Fitting a nanobody to a CobQ/CobB/MinD/ParA domain

An arginine sits in a helical stretch of this target, offering a long side chain to lean against and a charged tip for hydrogen bonds. The target is a bacterial CobQ/CobB/MinD/ParA nucleotide binding domain-containing protein, and the binder is a nanobody. All structures and binding changes described here come from computation, with nothing measured.

The target sequence: MQSARVTIFAGHYGSGKTSVAVNYALWLKKSHKKVTIADLDIVNPYFRTKDSAQVLKRSGIKLISSDYANSNVDIPAVPGEINAIFDERDAYAVIDVGGDDRGAYALGRYYEQLHRTDAAAYIVVNMYRPLSRDAEATIKIKYEIEAAARIKFSGIINNSNLGNATTASDVMNSLPYAEQISERTGLPIVMTTVQRSLAAELASNIQNIFPIDLEEYEWQK

The starting nanobody, numbered sequentially rather than by an antibody scheme: EVQLVESGGGLVQPGGSLRLSCAASGVTYSDYAMGWFRQAPGKGREFVATHITYNGIGRTNYADSVKGRFTISRDNAGNSVYLQMNSLRAEDTAVYYCLFMADVSGYVSVNNRYWGQGTQVTVSS

This is the structural model for those sequences.
């Protein structure tokens, strides 16, 4: 998989997009000196927790976030540091777009910068969450995010899971759901993200596996 | 390029034991998985056991059908994996394939998965 210089992950609340974004940034860091993750998740700013910040700090990944919790504005201001993402050609960036319209609108203000940058956007989907439980609901979310953020998704990330209780069968049962989204949108399924302990078990059934850690303490070991 | 050599298959009576070996050469990864799958005639390839190393820590997983009877182990010096199969049953009859799955620290395409040629295990009285 060839990485764009700027990678955008988006999806509805509960899709697991933040976990995907963190694991993807950690993977990029193995090949690249400068990696930044930008947190535009207004509703659930996961990167504010001490544990999340520690994982990124230990890995040498720069965190850009805004203090949306202290703001009453409809479209929160994004820190000026995010402009460096578009200008630094030797740096890779991951943008985690929030699960509602407000984070998406914030990103939409950077349409011109994104257009001039080597960037790719992926929709993160999870069949086991109520708001994205079928292909139709998920496709509606896709178009809403594209309109608000002024982006076009270039692929699907199937992150269907039940957390630490996920079995290989649960992942396998999600494949028709992801394929329906792919067929109806014309977007490729670029990876299936699975807990690392399941990755080898699925080796004969899934073409593009991305092992991830779902719990922060597994990342530290 | 990773190359896998499997051995240890054969004919055994029910209740007996066999030990399968898989030696990997050409390994350039520090984080990888090795394991065993099996395929009975007319059936799909079935997961048996894996050993994954990530950040210096090894973990094993087993299919429910073999838990308590099979044990996977690794020889870190030789990049070899072993499957000790005890209390063998007729339903364990299959061709056993070694898997090597490279770079489990991130994205794994089909090109980072390597399969052995298979070794036959037959459990018959």
């Amino acid at each position: 998989m060839q990485s764009a210089r700027v990678t955008i992950f988006a999806g509805h609340y509960g899709s697991g997009k933040t976990s995907v974004a963190v694991n993807y940034a950690l993977w990029l860091k193995k090949s690249h000196k400068k990696v930044t993750i930008a947190d535009l998740d207004i509703v659930n700013p996961y990167f504010r927790t001490k544990d999340s910040a520690q994982v990124l700090k230990r890995s040498g990944i720069k965190l850009i976030s805004s203090d949306y919790a202290n703001s009453n504005v409809d479209i929160p201001a994004v820190p000026g540091e995010i402009n460096a993402i578009f200008d630094e050609r030797d740096a890779y960036a991951v943008i985690d777009v929030g699960g509602d319209d407000r984070g998406a609108y914030a990103l939409g203000r950077y349409y011109e910068q994104l257009h001039r940058t080597d960037a790719a956007a992926y929709i993160v989907v999870n069949m086991y969450r109520p708001l994205s439980r079928d292909a139709e609901a998920t496709i509606k979310i896709k178009y809403e995010i594209e309109a608000a953020a002024r982006i076009k998704f270039s692929g699907i990330i199937n992150n269907s899971n039940l957390g630490n209780a996920t079995t290989a069968s649960d992942v396998m049962n999600s494949l028709p759901y992801a394929e329906q989204i792919s067929e109806r949108t014309g977007l490729p399924i670029v990876m299936t993200t699975v807990q690392r302990s399941l990755a080898a078990e699925l080796a004969s059934n899934i073409q593009n596996i991305f092992p991830i850690d779902l719990e922060e303490y597994e990342w530290q070991k | 390029e990773v190359q896998l050599v499997e051995s240890g298959g054969g004919l055994v009576q029910p209740g007996g034991s066999l030990r399968l070996s898989c030696a990997a050469s050409g390994v350039t990864y520090s984080d990888y998985a090795m394991g065993w799958f099996r395929q009975a005639p007319g059936k799909g390839r079935e997961f048996v056991a894996t050993h994954i190393t990530y950040n210096g820590i090894g973990r094993t997983n087993y299919a429910d059908s073999v838990k308590g009877r099979f044990t996977i182990s690794r020889d870190n010096a030789g990049n070899s994996v072993y499957l000790q199969m005890n209390s063998l049953r007729a339903e364990d009859t299959a061709v056993y394939y070694c898997l090597f799955m490279a770079d489990v620290s991130g994205y794994v395409s089909v090109n980072n998965r390597y399969w052995g040629q298979g070794t036959q295990v037959t459990v018959s009285s």

That arginine is the target's R196, met by the binder's I52 and Y54 in CDR2 and V104 in CDR3. The target's A199, A200 and A203 lie under the binder's L99 and M101. Further along CDR3, Y107 rests on a mostly hydrophobic target patch, and V108 pairs its backbone with a target strand. Each variant is compared with the parent sequence, meaning the best design so far.

L99A + S109D is predicted to bind far worse. In the parent, L99 covers the target's A200 and A203, while S109 only grazes Q207 and N208. Shortening the leucine could leave a gap, and aspartate adds a charge, but the variant has no reliable pose to support either explanation.

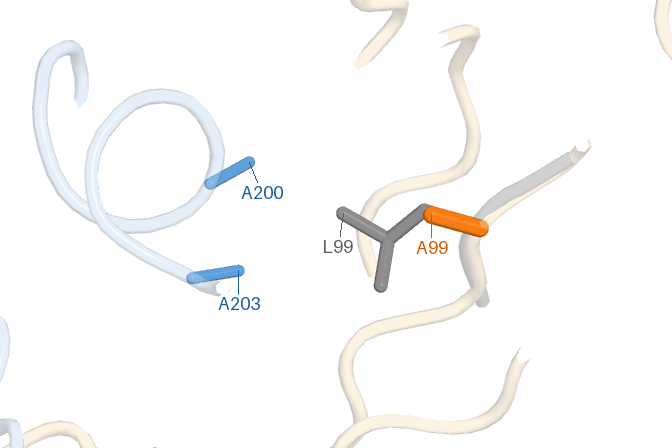
L99A near target A200 and A203, overlaid on the parent's pose, with the old side chain gray, the new one orange and target residues blue. Here and below, any dashes link polar atoms that lie close in one sampled model; the text follows the consensus of the predictions, so the two can differ.

Y54S + Y107F also has a strongly negative predicted effect, with no dependable binding geometry. The parent's Y54 lies against target R196 and hydrogen bonds to it, which a short serine may be unable to do. Phenylalanine keeps the ring at 107 but drops the hydroxyl. Either swap could be responsible.

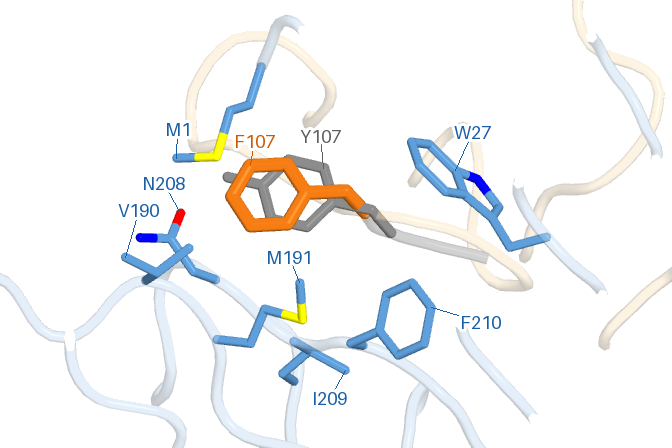
Y107F beside target M1, W27, M191, N208 and F210.

I52Y + V104I is predicted to improve binding. Where I52 touched target R196, tyrosine reaches S197 as well. I104 keeps the backbone hydrogen bond to R196 and adds packing against it. Enclosing the arginine's long side chain more fully plausibly helps, and both swaps enter the parent sequence.

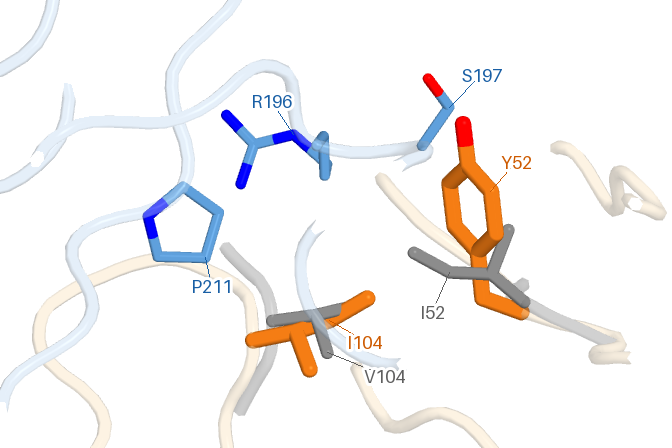
I52Y and V104I with target R196, S197 and P211.

For N55W + V108I, the predicted effect is negative. Binder position 55 trades a glancing contact with target K30 for packing on K221. I108 retains the backbone pairing with I209 and the contact with P211, and now packs against I209 too. Elsewhere, the binder's D103 gains a salt bridge to K30, while its M101 loses I209. These contacts do not clearly explain the decline.

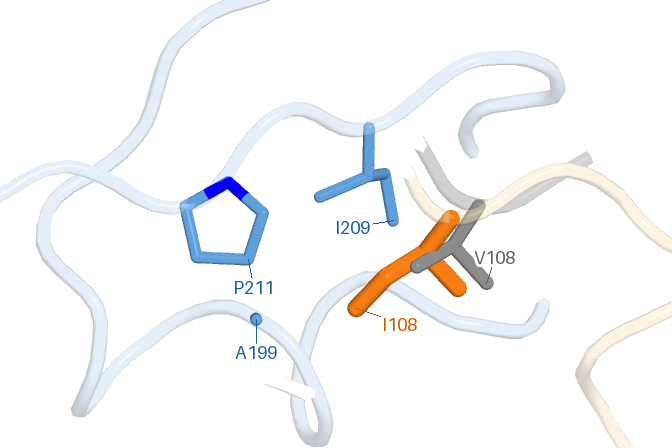
V108I next to target A199, I209 and P211.

Y52L + Y54L is predicted to bind worse. L52 only brushes target R196 and S197, where tyrosine sat against both, and L54 still touches R196 but cannot hydrogen bond through its side chain. Contacts shift elsewhere, including the loss of a salt bridge between binder D31 and target K30. The arginine seems better served by tyrosines, which supply both a flat face and a polar group.

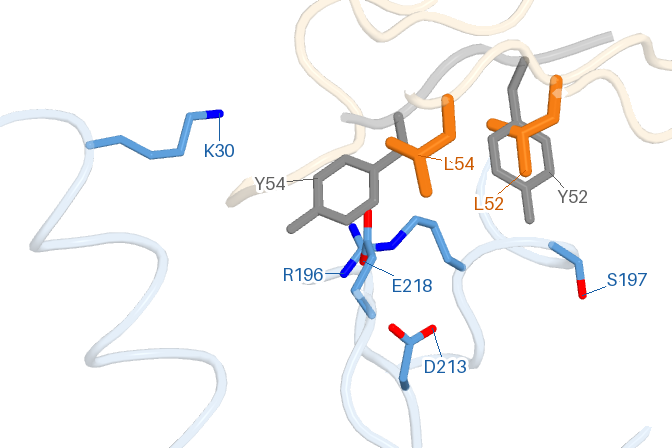
Y52L and Y54L with target K30, R196, S197 and D213.

D31F + R113M is predicted to impair binding severely. Phenylalanine cannot make the salt bridge from D31 to target K30. Methionine cannot replace the hydrogen bonds that the binder's R113 donates to the backbone of target A203, I206 and Q207. No credible pose emerges, and losing either polar anchor might account for that.

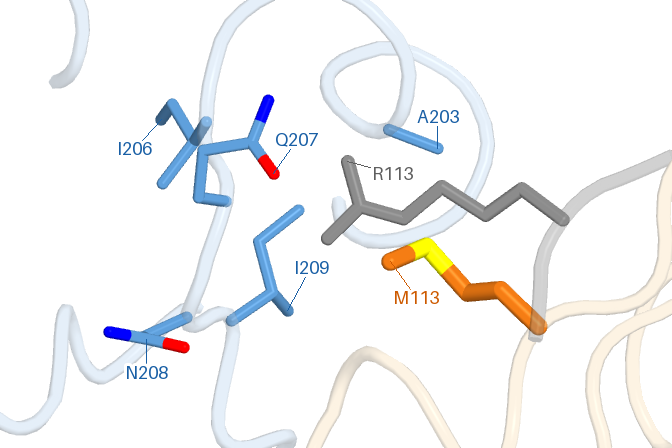
R113M beside target A203, I206, Q207 and I209.

With L99R + Y107W, predicted binding is far worse, and the binder's placement is uncertain. Arginine would bring a charge to the nonpolar surface of target A200 and A203. Tryptophan would have to fit a larger ring where Y107 meets M1, M191, N208 and F210. Both are plausible problems.

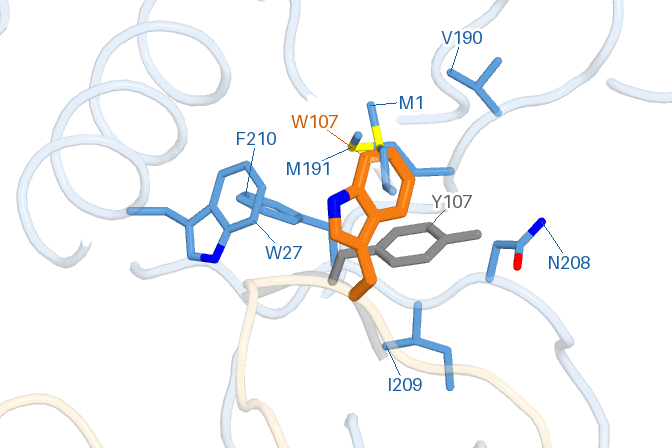
Y107W overlaid on the parent's pose, near target M1, W27, M191, N208 and F210.

The predicted effect of Y54R + L99G is sharply negative, again without a trustworthy pose. A positive side chain would replace the tyrosine that bonds to target R196, inviting repulsion. Glycine removes the side chain covering A200 and A203 and may loosen the base of CDR3.

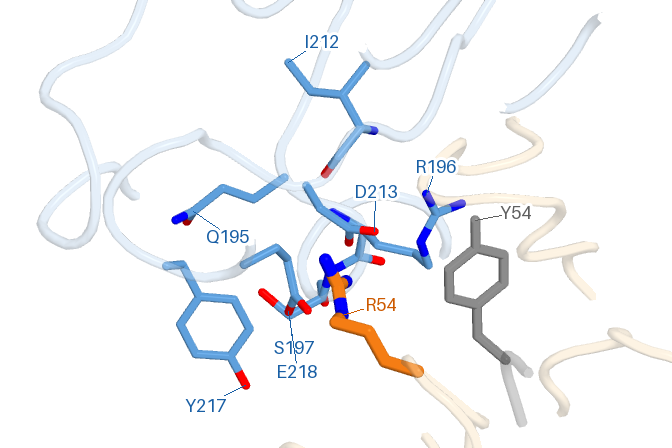
Y54R overlaid on the parent's pose, with target R196, D213 and E218 among its neighbors.

L99V + Y107R is predicted to bind much worse. Valine is hydrophobic but has less reach than leucine toward the target's alanines, while arginine brings charge to the patch around M191 and F210. The model settles on no convincing arrangement. Every swap of L99 so far has come with a second change, so its importance remains an inference.

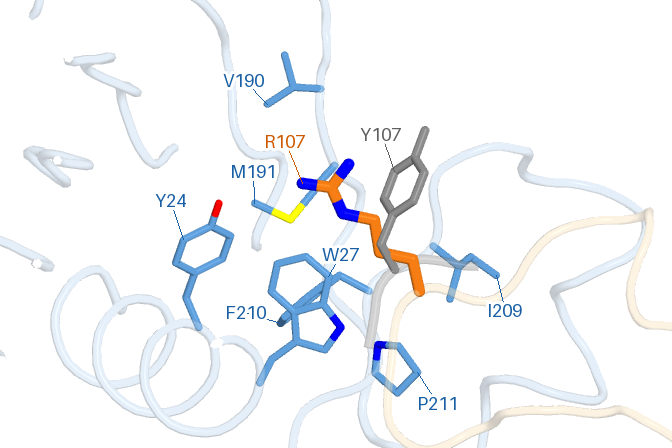
Y107R near target W27, V190, M191 and F210.

A102P + Y107Q has a positive predicted effect. Glutamine gives up the tyrosine's packing on target M1 and M191, but keeps contact with F210 and a hydrogen bond to N208, and adds one to the backbone of V190. Binder position 102 has no lasting target contact before or after, so any benefit from proline may come from stiffening CDR3. The binder's F37 also gains target A200, while M101 loses I209. Both swaps are carried forward.

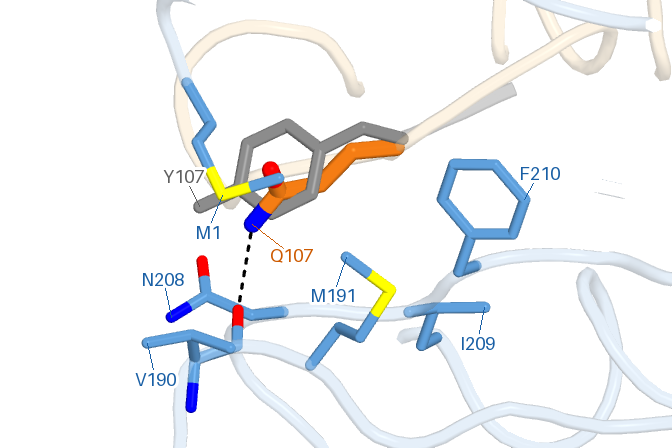
Y107Q with target M1, V190, M191, N208 and F210.

Y52E + Q107N is predicted to impair binding greatly. Asparagine, a carbon shorter than glutamine, still touches target F210 but loses the hydrogen bonds to V190 and N208, probably for lack of reach. E52 touches R196 and loses S197. Although glutamate and arginine carry opposite charges, no salt bridge appears in the model.

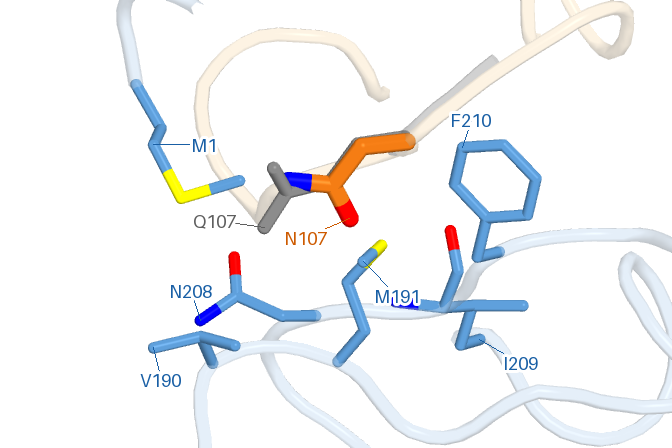
Q107N beside target V190, N208 and F210.

Y54K + S109Q is predicted to bind far worse and yields no secure pose. Lysine would put a positive charge beside target R196 in place of the tyrosine's ring and hydrogen bond. Glutamine adds bulk where S109 only skims Q207 and N208. The loss of Y54 is the easier explanation, though it is not tested alone.

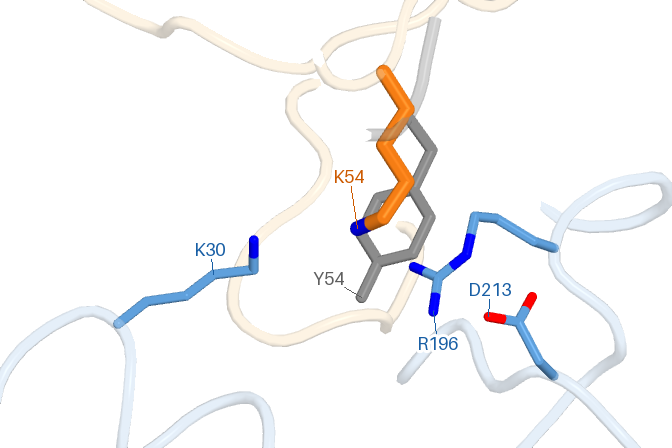
Y54K overlaid on the parent's pose, with target K30, R196 and D213.

Q107L + S109P is predicted to bind better. Leucine gives up both of the glutamine's hydrogen bonds and nestles against target M1, W27, M191, N208 and F210. Broad nonpolar contact can evidently stand in for polar bonds here. P109 touches Q207 and N208 as lightly as serine did, so it may act through loop shape. Both swaps join the parent sequence.

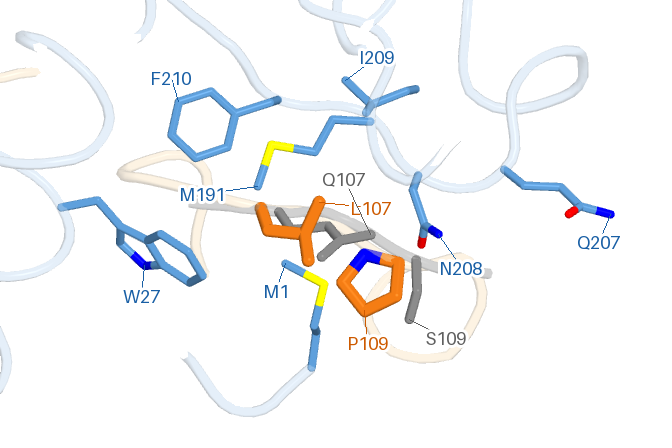
Q107L and S109P with target M1, W27, M191, Q207, N208 and F210.

For V110S + R113F, the predicted effect is strongly negative. S110 keeps contact with target Q207 and gains a hydrogen bond to it. F113 rests on A203 and S204, but the arginine's bonds to the backbone of A203, I206 and Q207 are gone, as is its contact with I209. The binder's F37 also loses A200, and L99 and W115 lose A203, suggesting that R113 helps seat this whole face.

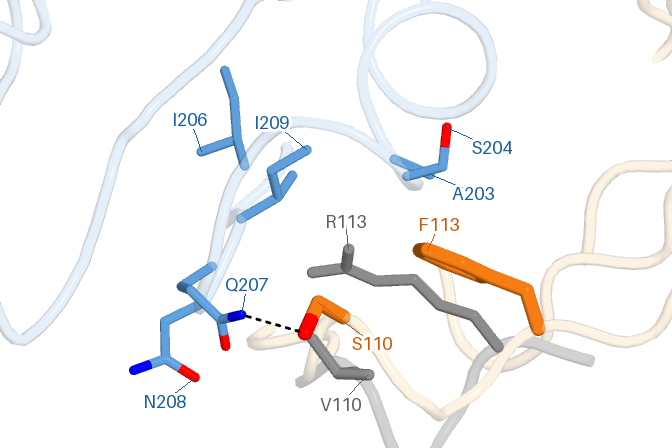
V110S and R113F near target A203, S204, I206, Q207 and I209.

D103H + G106W is predicted to bind much worse. Binder position 103 has no persistent target contact in either form. Tryptophan presses on target W27 and K30, where G106 made only light contact with W27 and the I209 to P211 strand. The binder's S105 loses its packing on K30, and F37 loses A200. The large ring may displace the loop, or the backbone may need glycine's flexibility.

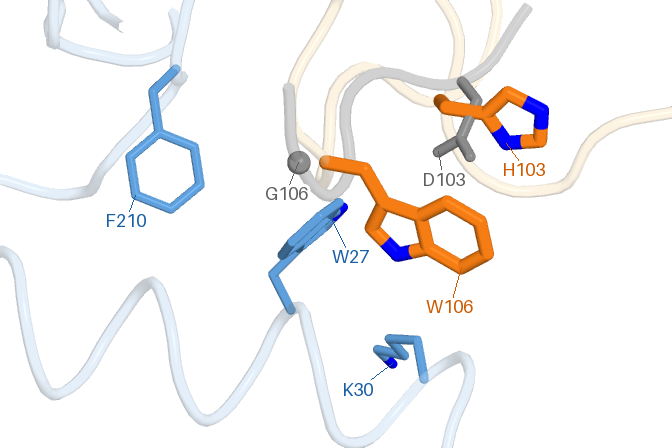
D103H and G106W with target W27, K30 and F210.

The best design overall is the one reached with Q107L + S109P. Relative to the start it carries I52Y + A102P + V104I + Y107L + S109P, and it is predicted to bind far better, with a confidently modelled interface.

Its sequence: EVQLVESGGGLVQPGGSLRLSCAASGVTYSDYAMGWFRQAPGKGREFVATHYTYNGIGRTNYADSVKGRFTISRDNAGNSVYLQMNSLRAEDTAVYYCLFMPDISGLVPVNNRYWGQGTQVTVSS

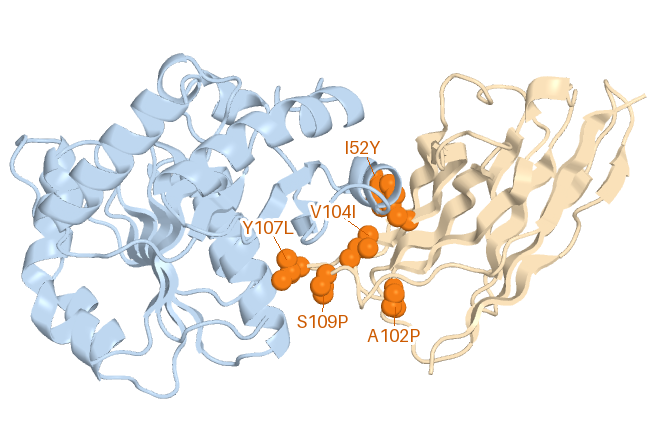
The final complex, with the target pale blue, the binder pale orange and the side chains that differ from the start as orange spheres.

The predictions favor a binder that surrounds target R196 with uncharged side chains: tyrosines at 52 and 54 and isoleucine at 104. Over the target's helical alanines they favor keeping L99 and M101, flanked by the framework's F37, F47 and W115. At binder position 107 they favor leucine for the patch around target W27, M191 and F210, with glutamine a polar alternative. Along target A203 to I209, they favor keeping R113 for its hydrogen bonds to the backbone, together with the backbone pairing of V108. Prolines at 102 and 109 appear compatible with the shape of CDR3.

Swaps to avoid include positive charge at binder position 54, smaller or charged residues at 99, hydrophobic replacements for R113, and bulk at G106. Since every variant changes two positions, these preferences are inferred from pairs, and no single swap has a proven share of any predicted effect.